The problem at this site is how to cover a mostly nonpolar patch of β-strands while also satisfying the acidic side chains and exposed backbone groups in and around it. Burying nonpolar surface is generally favorable, but burying a charge without a partner is costly. The target is a methylated-DNA--protein-cysteine methyltransferase from Halobacteriales, and the binder is a 73-residue helical minibinder. All structures and binding effects here are inferred by computation, not observed in experiments.

Target sequence: MDAGIYALASTYLDRYVQLGVAGDRVIDVSFPKDPDEDARDDHPLFERLSAYFEGVEDDFADVAVGLTMPTNQRAVLEKVREVGYGEQVTVETLTRMTPGLDADEEADRQLARTALAENPVPLLVPDHCVRDAPSGAPPDVEQKLRSLEGL

Starting binder: MSPREQINQLGNSMLRFIENGDPFSEEGDELEADVIRAIRELEAMDNATREQRSTLRFLRRVFRRYLRMLARQ

Co-folded model of the target and the binder:
Amino acid sequence: MDAGIYALASTYLDRYVQLGVAGDRVIDVSFPKDPDEDARDDHPLFERLSAYFEGVEDDFADVAVGLTMPTNQRAVLEKVREVGYGEQVTVETLTRMTPGLDADEEADRQLARTALAENPVPLLVPDHCVRDAPSGAPPDVEQKLRSLEGL
Amino acid sequence: MSPREQINQLGNSMLRFIENGDPFSEEGDELEADVIRAIRELEAMDNATREQRSTLRFLRRVFRRYLRMLARQ
Repeated sequence: MDAGIYALASTYLDRYVQLGVAGDRVIDVSFPKDPDEDARDDHPLFERLSAYFEGVEDDFADVAVGLTMPTNQRAVLEKVREVGYGEQVTVETLTRMTPGLDADEEADRQLARTALAENPVPLLVPDHCVRDAPSGAPPDVEQKLRSLEGL
Repeated sequence: MSPREQINQLGNSMLRFIENGDPFSEEGDELEADVIRAIRELEAMDNATREQRSTLRFLRRVFRRYLRMLARQ
């Protein structure tokens, strides 16, 4: 897989889905109105993303991602990936699910919120399934992803 | 330092890191996160100025080089 930037237009989002790729791992997902002018349009994931935007269930759990962040924050995002398509959890439940965190501790719930806000690969790590919580995606994108999955 | 000078300094720091840095260091992790954040902030601007669009193109070019460096590891 050639490293670089790839982009797919999404009529559903009224934006592009833009991927930063290194090897077989996705490092960054963003949703610009105007993609990188040198973005490629041939990432293998785009067939699955097109289907997902048409309502085909996909949790993308098999897609390799690179989560460059502190260990506790990474652990939070790894647990987000366990939330199934069309399901949702609270920040409290997510914190409780995460090894090494205590859901009764405000600092740990805040750490989970920070991990969600700093999510480098929204959609693939489906932070939109965490209720009343920050997302790595723009608010309008988060809302549309929730709507797509019936949340 | 102005926001434009800060962003240009960030891009130049990543270029130096690509040439000389340890790709799996804490320095690299922090630069990656900062560059991604800066790109997202610029992408989110309605009615971006010509200078802001030029800065976005610069950061995207630097980030593409960074991705190629990571892929070689």

The binder initially lies with helices 2 and 3 against the target. Each step mutates the running best and is compared with it.

Step 1 changes E to K at position 32, in helix 2, and the binder is predicted to bind more tightly. E32 packs against and hydrogen bonds to the target's T68, while K32 keeps only the hydrogen bond. Elsewhere, binder D29 gains contact with target M69, and binder E43 loses its hydrogen bond to target Q18. These contacts hardly explain the gain, though a positive charge may suit so acidic a target. K32 is carried forward.

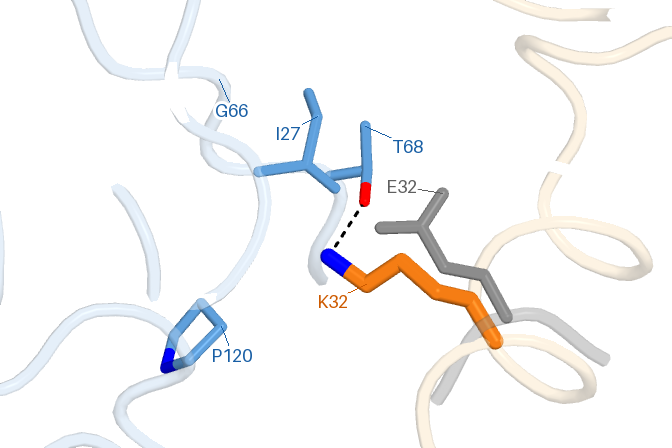
E to K at position 32 near target I27, T68 and P120, with the old side chain gray, the new one orange and target residues blue. These views use one predicted model apiece and draw its polar contacts as dashes; the text follows the consensus of the predictions, so the two can differ.

Step 2 combines S to T at position 2, D to I at position 29 and A to E at position 44, and ranks better. Position 2 has no steady target contact either way. In helix 2, I29 extends the aspartate's packing on target T68 and M69 to P70, plausibly a better match for that largely nonpolar loop. E44, replacing an alanine with no steady contact, forms a salt bridge with target R15 and rests against P138. Binder I36 loses contact with target D28. No single mutation can take the credit, and all three join the running best.

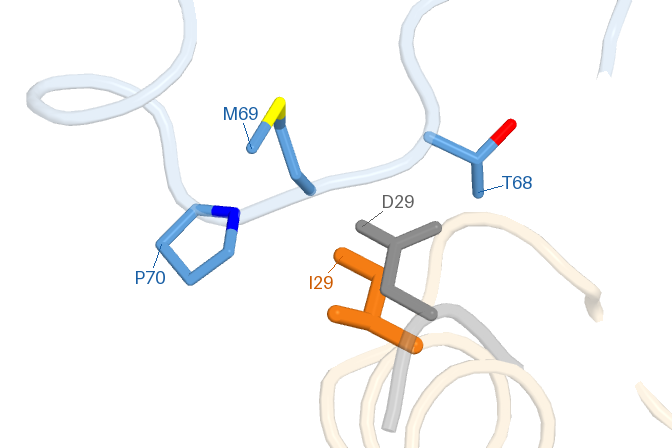
D to I at position 29, with target T68, M69 and P70.

Step 3 makes three mutations in helix 3: R to I at position 60, F to L at position 63 and Y to L at position 66. The result is expected to be a weaker binder and is dropped. R60's hydrogen bonds to the backbone of target D34 and P35 disappear, as does F63's packing on target I5 and D28. L66 packs on target T68 and M69, where the tyrosine only grazes T68, but the pose has changed. The smaller side chains may fail to hold the helix in place.

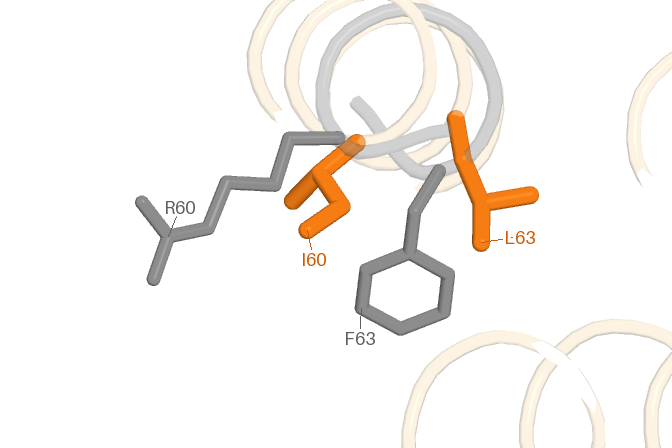
R to I at position 60 and F to L at position 63, with the old binder laid onto the new pose and no target residue near enough to draw.

Step 4, with E to Q at position 43, R to Y at position 60 and R to E at position 68, ranks about the same. Q43 stays against target P32 and adds a hydrogen bond to S30. Y60 trades the arginine's backbone hydrogen bonds for one to target Q18 and packs on I5, Q18 and D36. Position 68 only brushes target A3 either way. Binder F63 and R64 lose some packing, perhaps offsetting the gains, and nothing is kept.

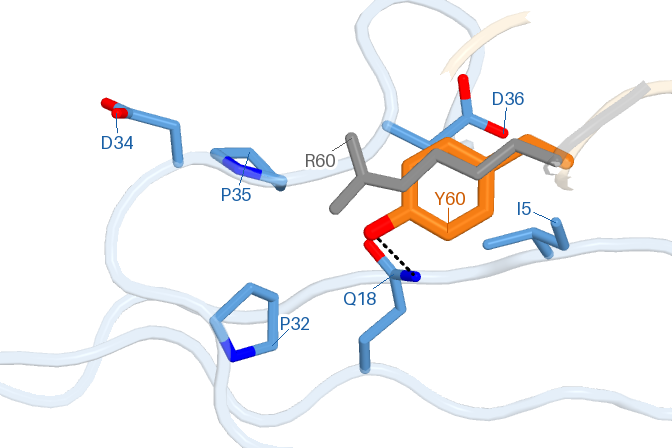
R to Y at position 60, with target I5, Q18 and the D34 to D36 stretch.

Step 5 makes E to Q at position 43 alone, and predicted binding is essentially unchanged. Both side chains lie against target P32, so the charge here appears dispensable. E43 stays.

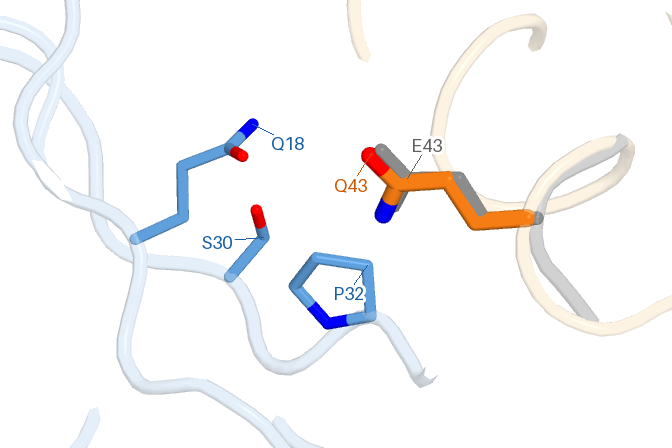
E to Q at position 43, with target Q18, S30 and P32.

In step 6, F to E at position 24, E to Q at position 43 and R to Y at position 60 leave the ranking about level. Binder F24, in a loop, packs on target T68, which E24 scarcely reaches. Q43 and Y60 repeat their step 4 contacts, and binder K32 hydrogen bonds to the target's T68 backbone. Again binder F63 and R64 give up packing, and the running best stands.

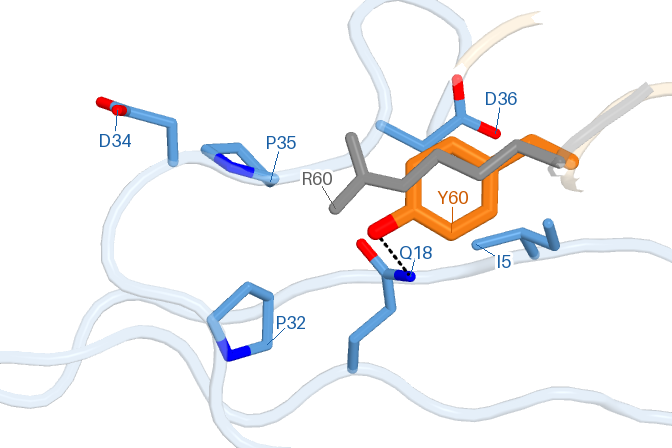
R to Y at position 60, near target I5, Q18 and D36.

Step 7 brings F to W at position 24, R to F at position 40 and R to K at position 57. The variant is far less likely to bind, by the model, and is discarded. W24 adds contact with target L67, and position 57 remains at the fringe of target E37. The big change is in helix 2, where R40 forms a salt bridge with target D28 and hydrogen bonds to the backbone of V29 and G136. Phenylalanine can do neither and merely leans on target P138. That loss is the likeliest cause, although it is not isolated.

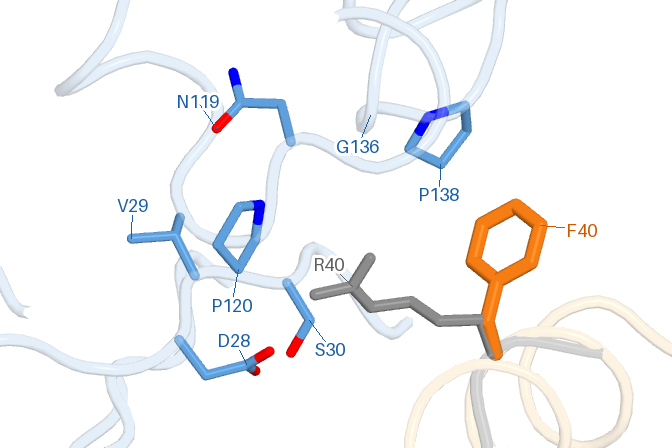
R to F at position 40, with target D28, V29, G136 and P138.

Step 8 tries F to E at position 24, A to P at position 48 and R to E at position 68, with no appreciable predicted effect. E24 swaps packing on target T68 for a salt bridge with R74. Loop position 48 stays off the interface, E68 settles against target A3, and binder F63 and R64 shed some packing. None of the mutations is retained.

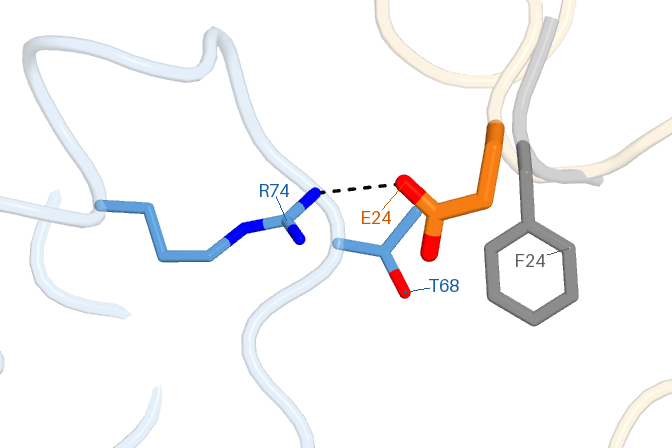
F to E at position 24, with target T68 and R74.

Step 9 isolates R to E at position 68, which is expected neither to help nor to hurt. E68 gains packing on target A3, while binder F63, R64 and L67 lose it on target I5, D36 and G4, respectively. This peripheral position seems to accept either charge, and R68 remains.

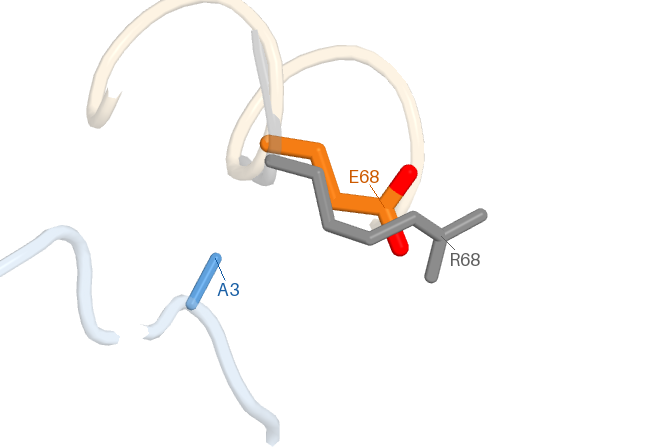
R to E at position 68, beside target A3.

Step 10 changes N to Q at position 12, D to G at position 34 and R to Y at position 60, and ranks much like the running best. Binder positions 12 and 34 have no steady target contact before or after. Y60 again lies on target I5, Q18 and D36. Binder E43 hydrogen bonds to target Q18 and S30, and binder R57 pairs with target E37, but binder F63 and R64 lose packing. The set is not adopted.

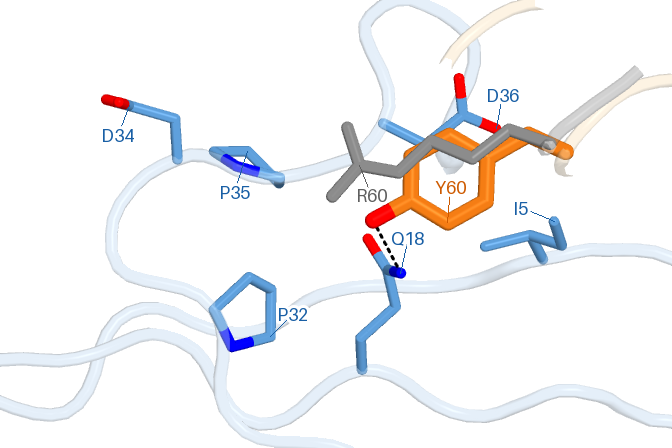
R to Y at position 60, among target I5, Q18, P32 and D36.

Step 11 is R to Y at position 60 by itself, and the design is about as likely to bind as before, by the model. The ring makes its usual contacts in place of the arginine's backbone hydrogen bonds. Binder F63 loses target I5, R64 loses packing on target D36, and R40 loses its bond to target G136, while binder E43, Y66 and R68 gain contacts. Tyrosine looks like an even trade, so R60 stays.

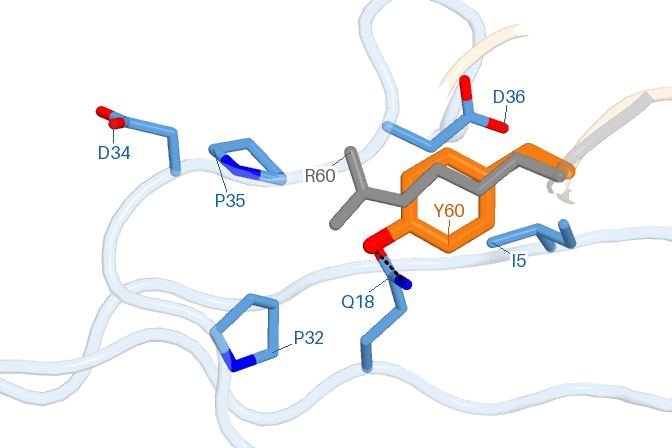
R to Y at position 60, beside target I5, Q18, D34 and P35.

Step 12 groups F to E at position 24, E to Q at position 43 and R to E at position 68, and the ranking holds steady. E24 largely lets go of target T68, Q43 keeps target P32, and E68 packs on target A3. Binder K32 gains a hydrogen bond to the target's T68 backbone, while R64 loses packing on target D36 and D38. The running best is unchanged.

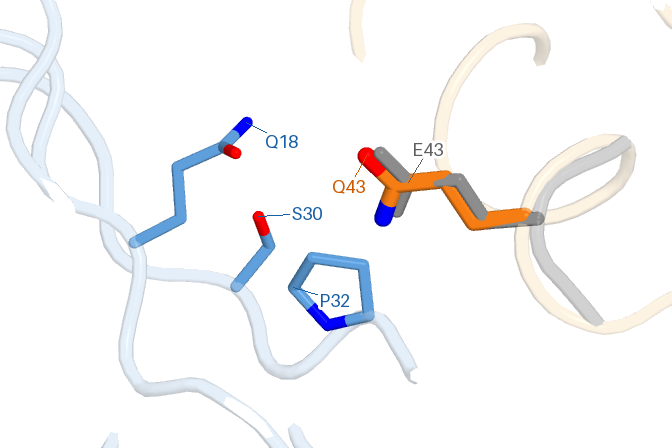
E to Q at position 43, near target Q18, S30 and P32.

With E to N at position 44, step 13 is predicted to bind about as tightly. A hydrogen bond to target R15 replaces the salt bridge, and contact with target P138 is lost. A neutral polar partner for R15 seems sufficient, but E44 is retained.

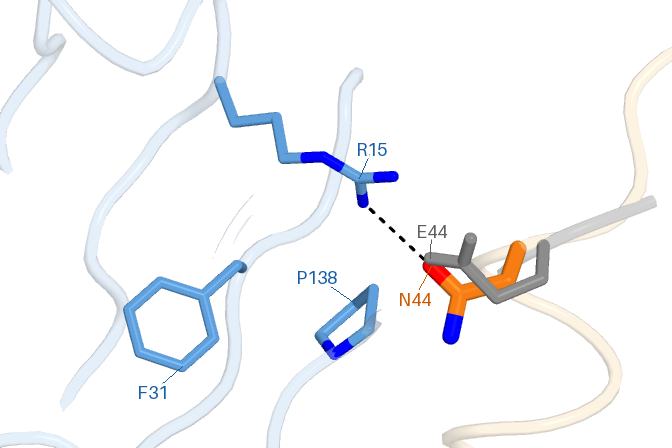
E to N at position 44, with target R15, F31 and P138.

Step 14 introduces K to H at position 32, R to K at position 60 and A to M at position 71, and ranks far worse. In the running best, K32 only skims target I27, T68 and P120, R60 bonds to the target's backbone, and A71 sits against target A22. The variant cannot be placed with confidence, so its contacts offer no explanation. Methionine might crowd A22, but any of the three could be responsible, and all are dropped.

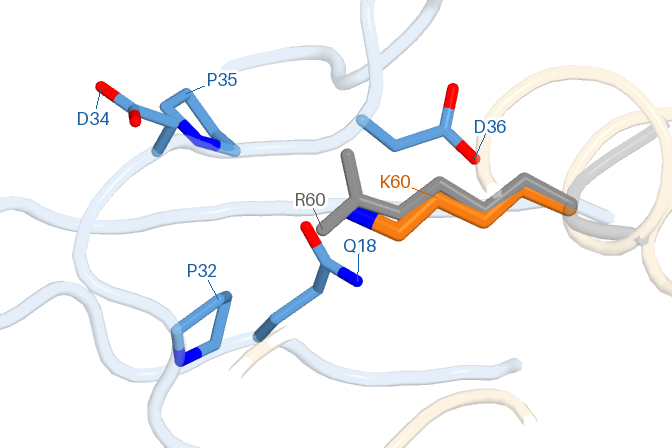
R to K at position 60, with the variant laid onto the earlier pose near target D34, P35 and D36.

Step 15 makes only F to E at position 24, and expected binding strength barely moves. A salt bridge to target R74 replaces packing on T68, suggesting that this loop position does not need a ring. F24 stays.

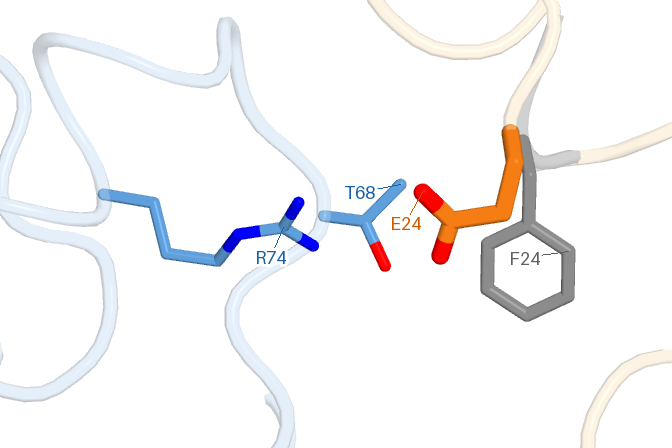
F to E at position 24, between target T68 and R74.

Step 16 combines F to R at position 24, R to E at position 64 and R to Y at position 68, and ranks about the same. None of the new residues holds a steady target contact, and R64's salt bridges to target D36 and D38 are gone. The contacts do not explain the tie, and because the pose differs, it says little about R64's value in the original arrangement. The mutations are not kept.

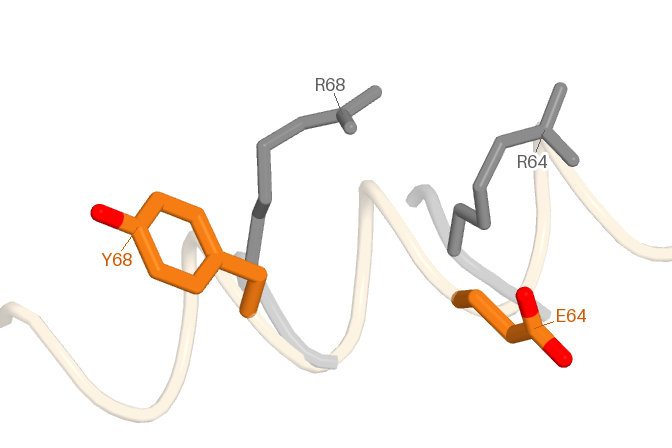
R to E at position 64 and R to Y at position 68, with the old binder laid onto the new pose and no target residue close enough to show.

Step 17, Y to D at position 66, is expected to hurt badly. The tyrosine makes only glancing contact with target T68, while the aspartate packs on it and hydrogen bonds to it, but in a different pose. Direct contacts do not account for the loss. The ring may support the binder's own structure, whereas aspartate is a poor helix former and adds negative charge near an acidic target. Y66 stays.

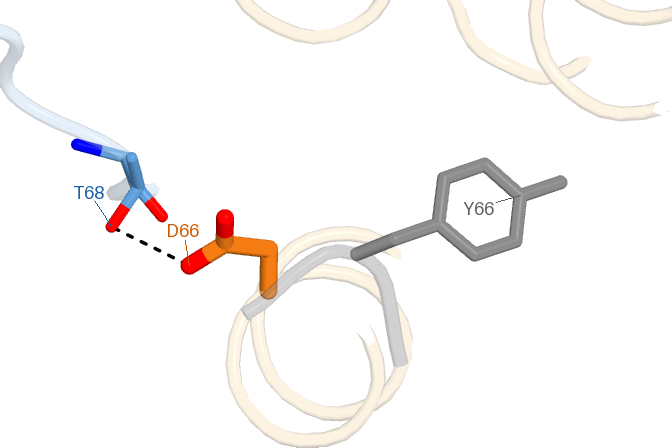
Y to D at position 66 near target T68, with the old binder laid onto the new pose.

Step 18 changes I to M at position 29, leaving predicted binding much as it is. Both side chains cover target T68, M69 and P70, so nonpolar character may matter more than exact shape. I29 is kept.

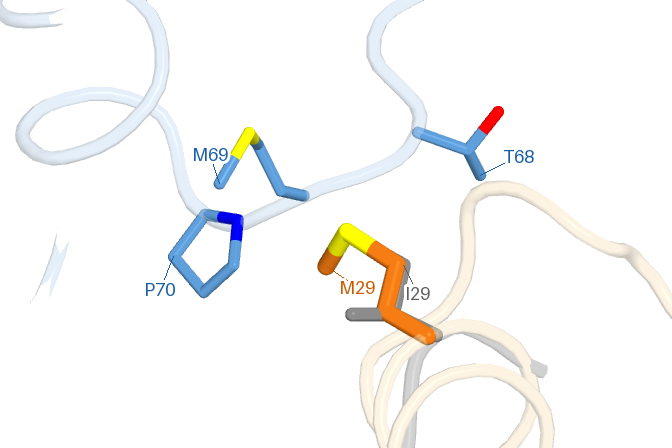
I to M at position 29, with target T68, M69 and P70.

The overall best is the step 2 design, which carries T2, I29, K32 and E44. It ranks far better than the start, and its predicted interface is confident.

Final binder: MTPREQINQLGNSMLRFIENGDPFSEEGIELKADVIRAIRELEEMDNATREQRSTLRFLRRVFRRYLRMLARQ

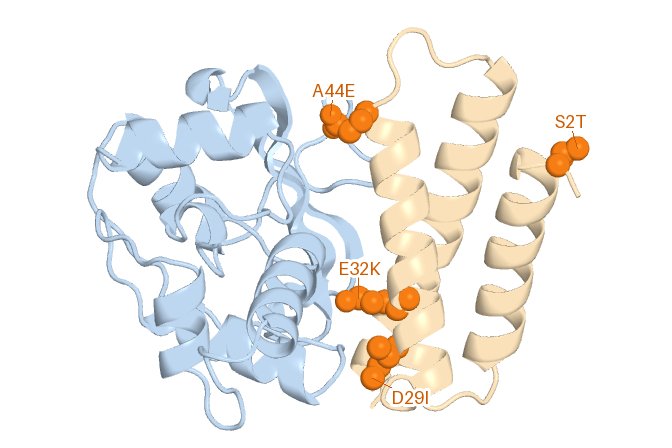
The whole final complex, with the target pale blue, the binder pale orange and side chains that differ from the start as orange spheres.

The predictions favor a binder that combines nonpolar packing with well-placed polar groups. On helix 2, that means arginine at position 40 for target D28 and the nearby backbone, isoleucine or methionine at 29 for the target's T68 to P70 loop, lysine over glutamate at 32, and a polar partner at 44 for target R15. On helix 3, position 60 takes arginine or tyrosine, and 66 fares best as tyrosine. Binder F63, L67, L70 and A71 cover the strand patch around target I5, G20, A22 and I27. Binder R37 pairs with target E118, and R64 with target D36 and D38, though none of these six positions is tested alone.

Positions 24, 43 and 68 tolerate changes of charge without predicted benefit. The clearest thing to avoid is aspartate at 66. Evidence from combined mutations also argues against phenylalanine at 40, shrinking 60, 63 and 66 together, and combining H32, K60 and M71.